The target is an anti-sigma factor antagonist from Deferribacterales. The site considered here is a surface of helices and adjoining loops, where hydrophobic side chains lie among polar and charged ones.

The target sequence is: MNVKNVNGKNVAYLEGEINAQTGAQVKAEINTLLNKGDSVILSFKSVVYMNSSGLREIIDLFKTASKNKKEVSLCDMNSDIREMFSFTGLDKVFKIYDTEAAAIG

The binder is a nanobody, which starts as: QGQLVESGGGLVQPGGSLRLSCADAGSIDDIDFMAWYRQAPGKERELVARIIDDDITVYADFVKGRFTISRDNAKSTLYLQMNSLKPEDTAMYYCARKWIYGTVISAYWGQGTRVTVSA

A model of the two together, with the target as the first chain:
């Protein structure tokens, strides 16, 4: 997973498929980043697919971050993934931005 | 199978309380998103409250702290505690389960229980 600091904010660039295995890797890496920082932006720009097992891992990392008063924001989702968040109501739970620029502020 | 059955509706005075129950709301192996919706006459169904993974709760703005969603997995039951009821809360209340298996998104609804708030 590629991570860049953009204007003082960490942006983690997710790629390809988010499933049980890759989602667990994302969760572990994001938790490590949040041990050292207060926030992270997850970019879905290069994510083409996410299933329920991947979504579970994203929910779990959000819960850990929230418990530790850390912030996780999401950006650049394709329409299928955005619909998954809208359908489930997770768009009321996560801060979701259309673009990375919007997430950075 | 997987039938959701609501109960606890009725006629209540403004300011009163009701506790809605939804049977067969136990956990499943996949992620589920249990919720209460309501539909007033001539209006679309609207979210009232959602509980995600038994511990993340989301409430519609109109709830303003008056309602509490909760889940008892041992009894396979979802609850909505409604306090400080107002005439505008009059509606049919539905329990819903939404879930995602793989990439398939699904929803099941109960039959509804009627809540009437009037003087």
């Amino acid at each position: 997973m590629n991570v860049k600091n953009v204007n003082g904010k960490n942006v983690a660039y997710l790629e390809g498929e988010i499933n049980a295995q890759t989602g667990a890797q994302v969760k572990a890496e994001i938790n490590t980043l949040l041990n050292k920082g207060d926030s992270v932006i997850l970019s879905f720009k290069s994510v083409v697919y996410m299933n329920s097992s991947g979504l579970r891992e994203i929910i779990d990392l959000f819960k850990t971050a929230s418990k530790n008063k850390k912030e996780v924001s999401l950006c650049d989702m394709n329409s299928d993934i955005r619909e998954m968040f809208s359908f489930t109501g997770l768009d009321k739970v996560f801060k979701i931005y259309d673009t990375e620029a919007a997430a950075i502020g | 199978q997987g039938q959701l059955v609501e109960s606890g509706g009725g006629l209540v005075q403004p300011g009163g309380s009701l506790r809605l129950s939804c049977a067969d709301a136990g956990s499943i192996d996949d992620i589920d998103f249990m919720a209460w919706y309501r539909q007033a006459p001539g209006k679309e169904r609207e979210l009232v409250a959602r509980i995600i993974d038994d511990d993340i709760t989301v409430y519609a703005d109109f709830v303003k702290g008056r309602f509490t969603i909760s889940r008892d997995n041992a009894k396979s039951t979802l609850y909505l505690q409604m306090n400080s009821l107002k005439p505008e809360d009059t509606a049919m209340y539905y329990c819903a389960r939404k879930w995602i298996y793989g990439t398939v998104i699904s929803a099941y609804w109960g039959q509804g229980t009627r809540v009437t708030v009037s003087a």

Numbering runs sequentially along each chain and follows no antibody scheme. Every structure here is predicted, and every statement about binding is inferred from those structures, with nothing measured. Each trial mutates the running best, which at first is the starting design.

In that design, CDR1 uses I31 and F33 to touch target L55, R56, I59, T88 and L90. CDR2 forms salt bridges with target R56 and K63, and CDR3 reaches target Y49, N51, S52, M84, F87 and T88.

Trial 1 makes R50F/K98F/I100W/G102D, and the modelled interaction gets much stronger. Binder R50 in CDR2 and K98 in CDR3 give up hydrogen bonds to the target backbone. Instead, F50 lies against target T88 and L90, and F98 against F87 and T88, a largely nonpolar patch that plausibly suits rings better than charges. Binder W100 trades target M84 and T88 for L55, while D102 hydrogen-bonds to target Y49 in place of S52. The pose also shifts, and no single mutation can take the credit. All four are carried forward.

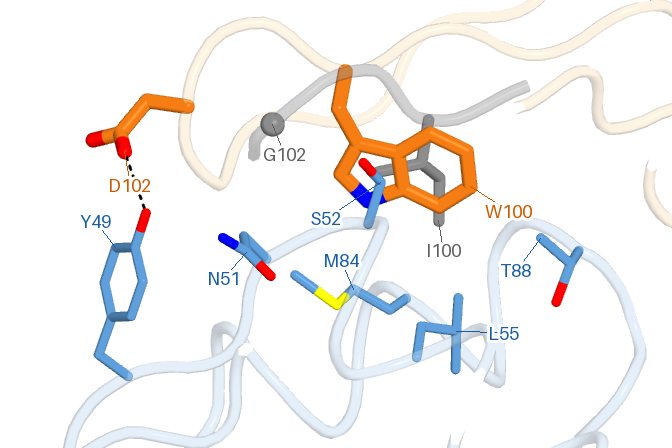
I100W and G102D near target Y49, S52, L55 and M84, with old side chains gray, new ones orange and target residues blue. These views use one predicted model apiece and draw its polar contacts as dashes; only those that persist from model to model count as bonds in the text.

Trial 2, I56E/F98Q, gives a large predicted loss. Binder I56 in CDR2 rests on target R56 and D60. Glutamate there gains a salt bridge to target K63 but brings its negative charge close to D60. Binder Q98 only grazes target F87 and T88, so repulsion and lost packing may both contribute.

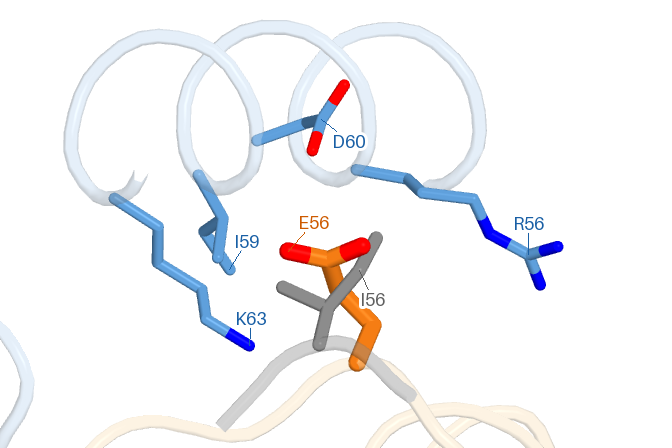
I56E beside target R56, I59, D60 and K63.

In trial 3, I31W/I56R/F98S/A107V is predicted to bind far worse. The variant cannot be placed reliably, so its contacts are unknown. It removes the ring that covers target F87 and T88 and puts a positive charge where isoleucine meets target R56, either of which could be costly.

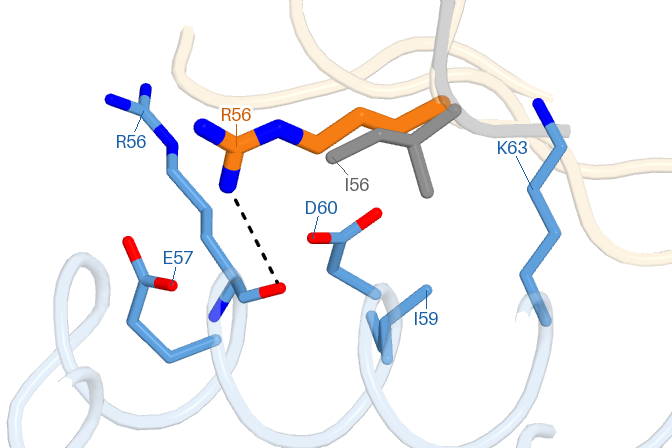
I56R on the binder, with target R56, E57, D60 and K63.

Trial 4 introduces D30G/D32V/T103S, and predicted binding is improved. Binder positions 30 and 32 in CDR1 have no lasting contact with the target before or after, and S103 in CDR3 touches target Y49 as threonine does. Two negative charges are gone, but the contacts do not explain the gain. This becomes the running best.

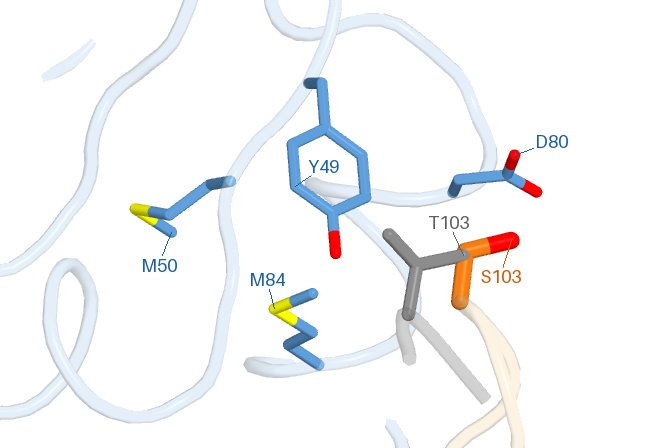
T103S near target Y49, M50, D80 and M84.

With F33G/F50R/I52V/I105G in trial 5, the modelled interaction gets much weaker. In the running best, binder F33 meets target S52, F50 meets T88 and L90, I52 meets R56 and I59, and I105 meets F87. The variant has no dependable pose, perhaps because so much nonpolar surface disappears from all three loops at once.

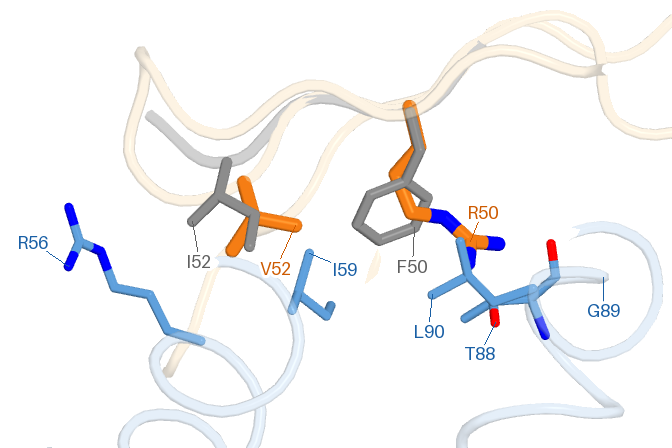
F50R and I52V laid onto the earlier design's pose, near target R56, I59, T88 and L90.

Trial 6, F33H/Y59W, is expected to hurt. Binder H33 stays against target S52 and adds a hydrogen bond to its backbone, while position 59 in CDR2 only brushes target V93 with either ring. The contacts show no clear cause, though partly burying the more polar histidine could cost more than its hydrogen bond returns.

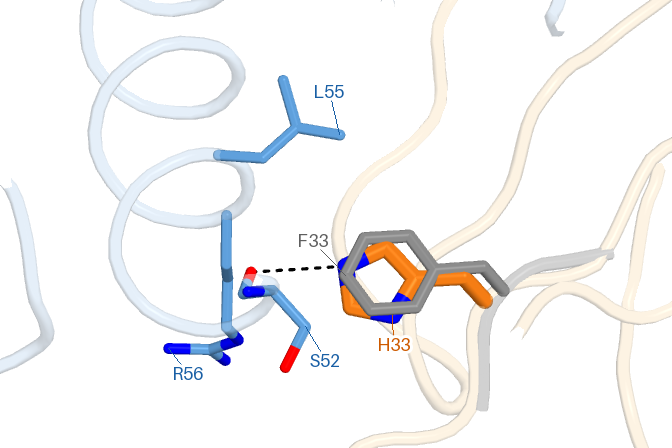
F33H beside target S52, L55 and R56.

Trial 7 makes D53N/S106T, and predicted binding is essentially unchanged. Binder position 53 loses a marginal contact with target R56, and position 106 remains at the fringe of target F87. Neither seems to bear much load in this pose, and the running best stays as it is.

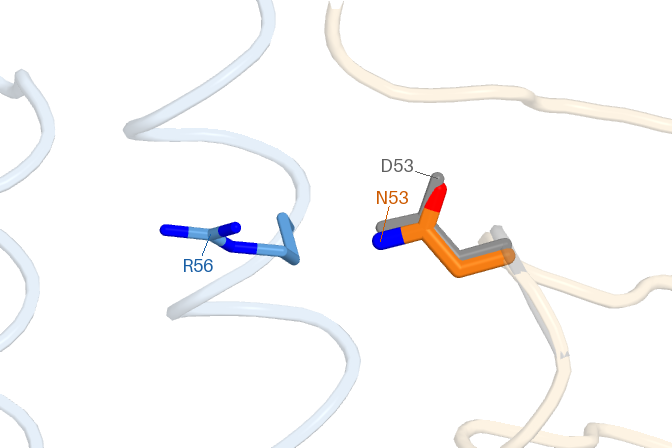
D53N near target R56.

Trial 8, V58D/F98L, brings a large predicted loss. Binder V58 in CDR2 sits among target L90, V93 and F94, where aspartate would probably shed water without finding a partner for its charge. Leucine at binder position 98 also removes the aromatic face beside target F87. No reliable pose emerges to test either explanation.

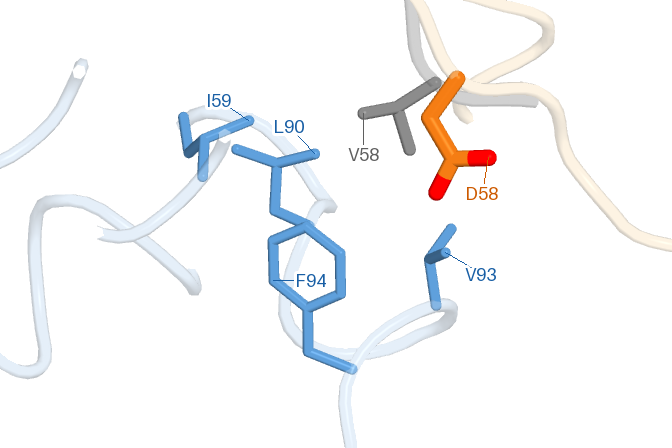
V58D laid onto the earlier design's pose, among target I59, L90, V93 and F94.

In trial 9, I52L/Y59P sharply reduces predicted binding. Binder L52 keeps the same partners, target R56 and I59, and P59 loses only a faint touch on target V93. Elsewhere, binder F33 leaves target S52 and F50 leaves T88, although other contacts form. Proline may distort the CDR2 backbone, but its effect cannot be separated from that of leucine.

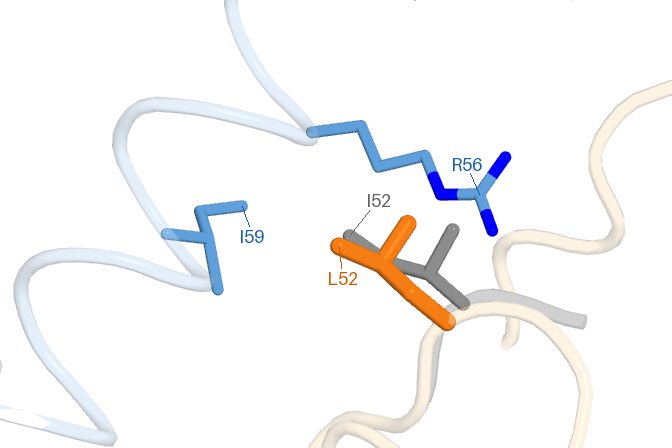
I52L against target R56 and I59.

Trial 10 makes I52V/W100V, and the design is predicted to bind better. Binder V52 still reaches target R56 and I59. V100 keeps target S52 and M84 and exchanges L55 for N51. Around them, binder I31 gains target S52, F33 gains I59, and S103 hydrogen-bonds to the backbone of target M50. Smaller side chains may let their neighbours settle closer. Notice that I52V also appears in trial 5: a losing combination does not condemn each of its members. Both valines join the running best.

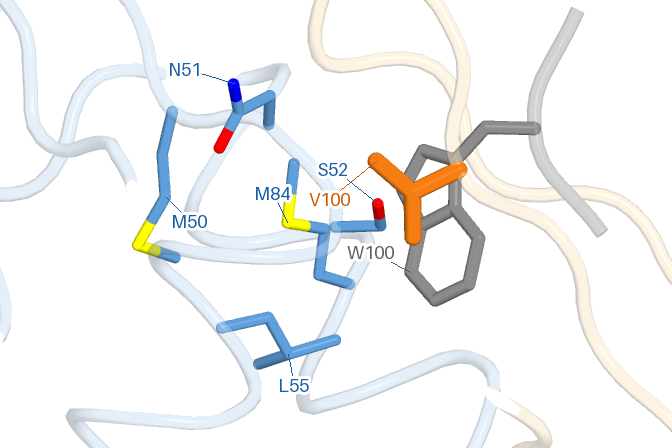
W100V near target M50, N51, S52, L55 and M84.

Trial 11, F33N/F50L/I56K, is expected to hurt badly. By now binder F33 spans target S52, L55, R56 and I59, a surface that small, polar asparagine is unlikely to cover. Binder position 50 loses its ring, and lysine replaces an isoleucine next to the positive target R56. These remain suspicions, since the variant's placement is uncertain.

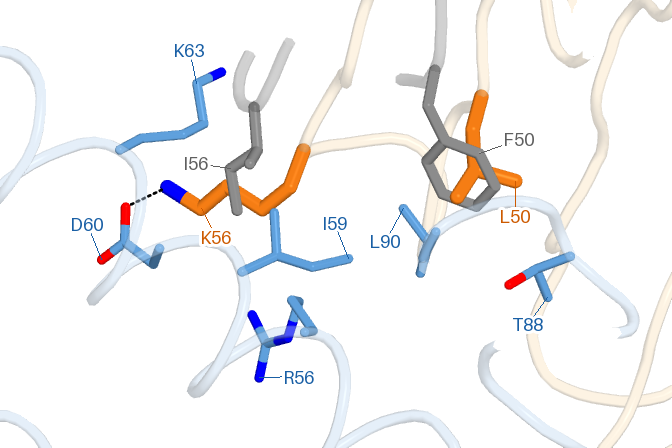
I56K and F50L with target R56, I59, D60, T88 and L90.

In trial 12, I56L/V58Y/F98L/S103T makes the modelled interaction much weaker. The pose changes: binder L56 moves from target R56, I59 and D60 to F62 and K63, and Y58 exchanges target F62 for K92. Binder L98 hardly reaches target F87 and T88, and T103 touches target Y49 without serine's bond to M50. Even chemically mild replacements can add up to a different fit.

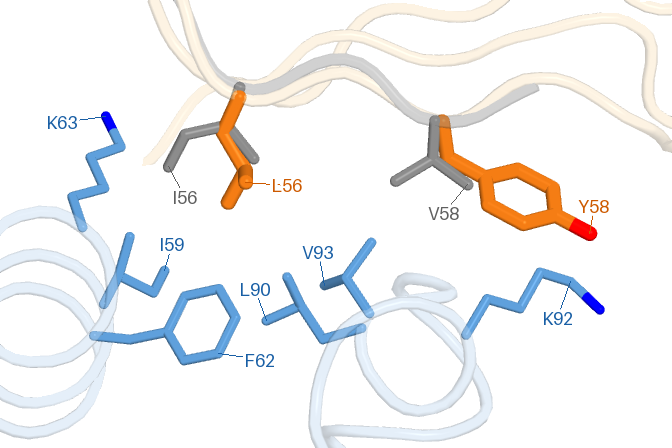
I56L and V58Y near target F62, K63, K92 and V93, with the old binder laid onto the new pose.

Trial 13 introduces F50Y/V100N/I105L, and predicted binding is greatly reduced. Binder Y50 retains target T88 and L90, but N100 keeps only target S52, letting go of N51 and M84. Binder L105 loses target E83, and the bond from S103 to target M50 disappears. The visible losses fall in CDR3, where asparagine may be a poor match for the target's nonpolar methionine.

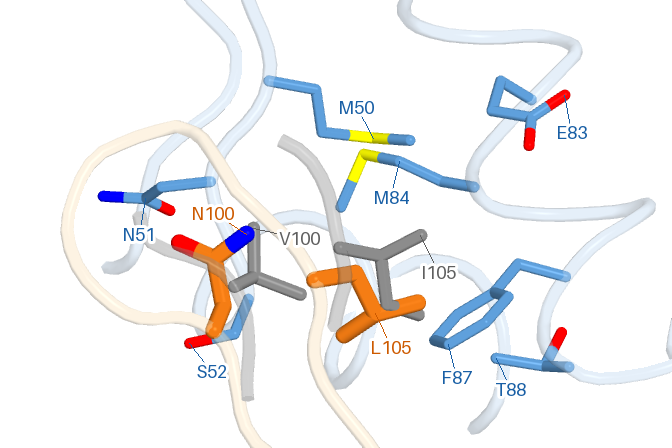
I105L and V100N near target N51, S52, E83, M84 and F87.

Trial 14, D55S/F98T/S103W, is predicted to bind far worse. Binder position 55 still hydrogen-bonds to target K63, and W103 bonds to target Y49 while lying against M50, N51 and M84. However, binder T98 loses target F87 and scarcely meets T88, and in the altered pose I31 and F33 come off target S52. The tryptophan's new contacts apparently do not make up for the rest.

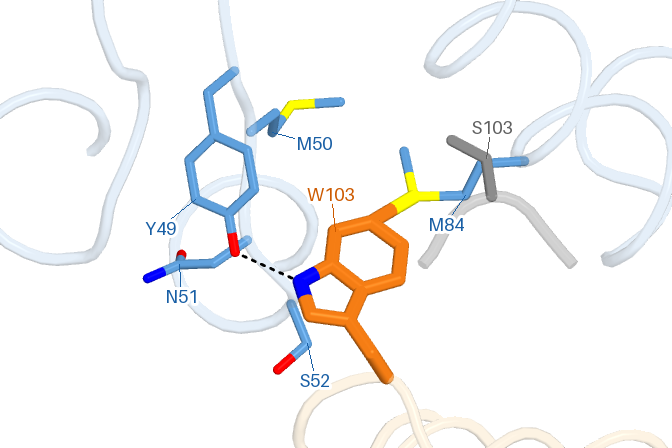
S103W near target Y49, M50, N51 and M84, with the old binder laid onto the new pose.

In trial 15, F33R/I56L/T57S/S103M gives a predicted loss. The binder repositions, and R33 leaves the target helix around L55 to hydrogen-bond with the backbone of target F87. Binder L56 moves to target K63 and V93, S57 loses threonine's bond to K63, and M103 touches target Y49 instead of bonding to M50. Lost packing and lost hydrogen bonds may share the blame.

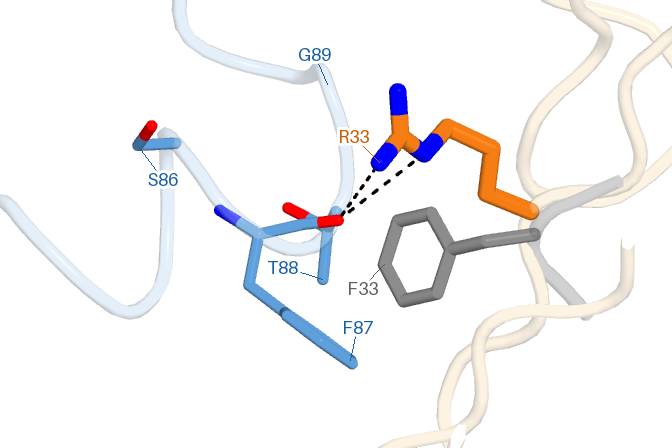
F33R near target F87, T88 and G89, with the old binder laid onto the new pose.

Trial 16 makes I56L/V58Y/S103T, and the modelled interaction gets much weaker. The pose moves, leaving binder L56 on target F62 and V93, Y58 on target K92, and T103 on target Y49 without the M50 bond. This is trial 12 with F98 retained, so these three mutations suffice for a large predicted loss, and that earlier result cannot be pinned on F98L.

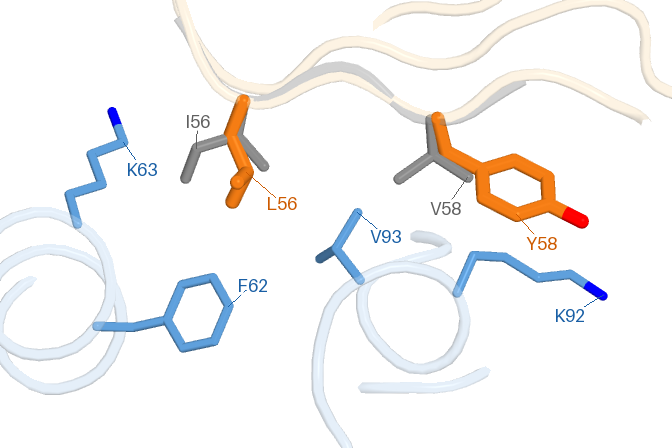
I56L and V58Y beside target F62, K63, K92 and V93, with the old binder laid onto the new pose.

The overall best is the design from trial 10, which is predicted to bind far better than the start and has a confidently modelled interface. It carries D30G/D32V/R50F/I52V/K98F/I100V/G102D/T103S.

Its sequence is: QGQLVESGGGLVQPGGSLRLSCADAGSIDGIVFMAWYRQAPGKERELVAFIVDDDITVYADFVKGRFTISRDNAKSTLYLQMNSLKPEDTAMYYCARFWVYDSVISAYWGQGTRVTVSA

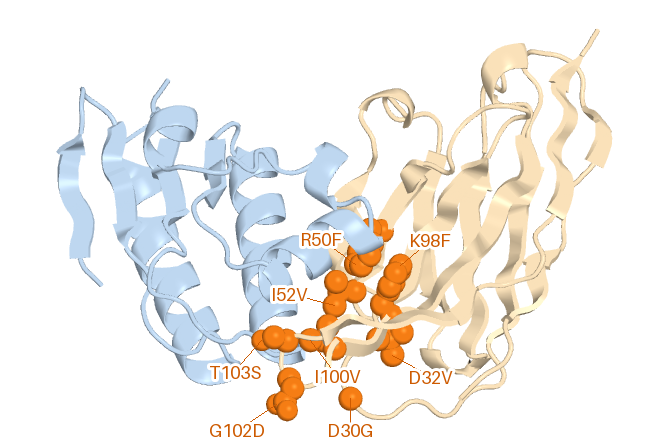
The whole final complex, with the target pale blue, the binder pale orange and side chains that differ from the start as orange spheres.

Against this target, the predictions favor broad nonpolar packing. The patch at target F87, T88 and L90 is best served by phenylalanines at binder positions 50 and 98, supported by I105, A107 and framework residues Y37 and L47. The target helix from S52 to D60 takes binder I31, an aromatic F33, and branched V52 and I56. Compact valines at binder positions 58 and 100 fit against target F62 and V93, and against N51, S52 and M84, respectively. Hydrogen bonds complete the interface, from binder D55 and T57 to target K63, from Y37 to the target T88 backbone, and from a small S103 to the target M50 backbone.

The predictions disfavor variants that replace the phenylalanines at binder positions 33, 50 or 98, put charge at 56 or 58, reshape that pair, or make position 100 polar. Because every trial changes several residues, these warnings apply most firmly to the combinations tried. Extra bulk or an extra hydrogen bond does not by itself promise a predicted gain, so judge each mutation by what happens to the whole interface.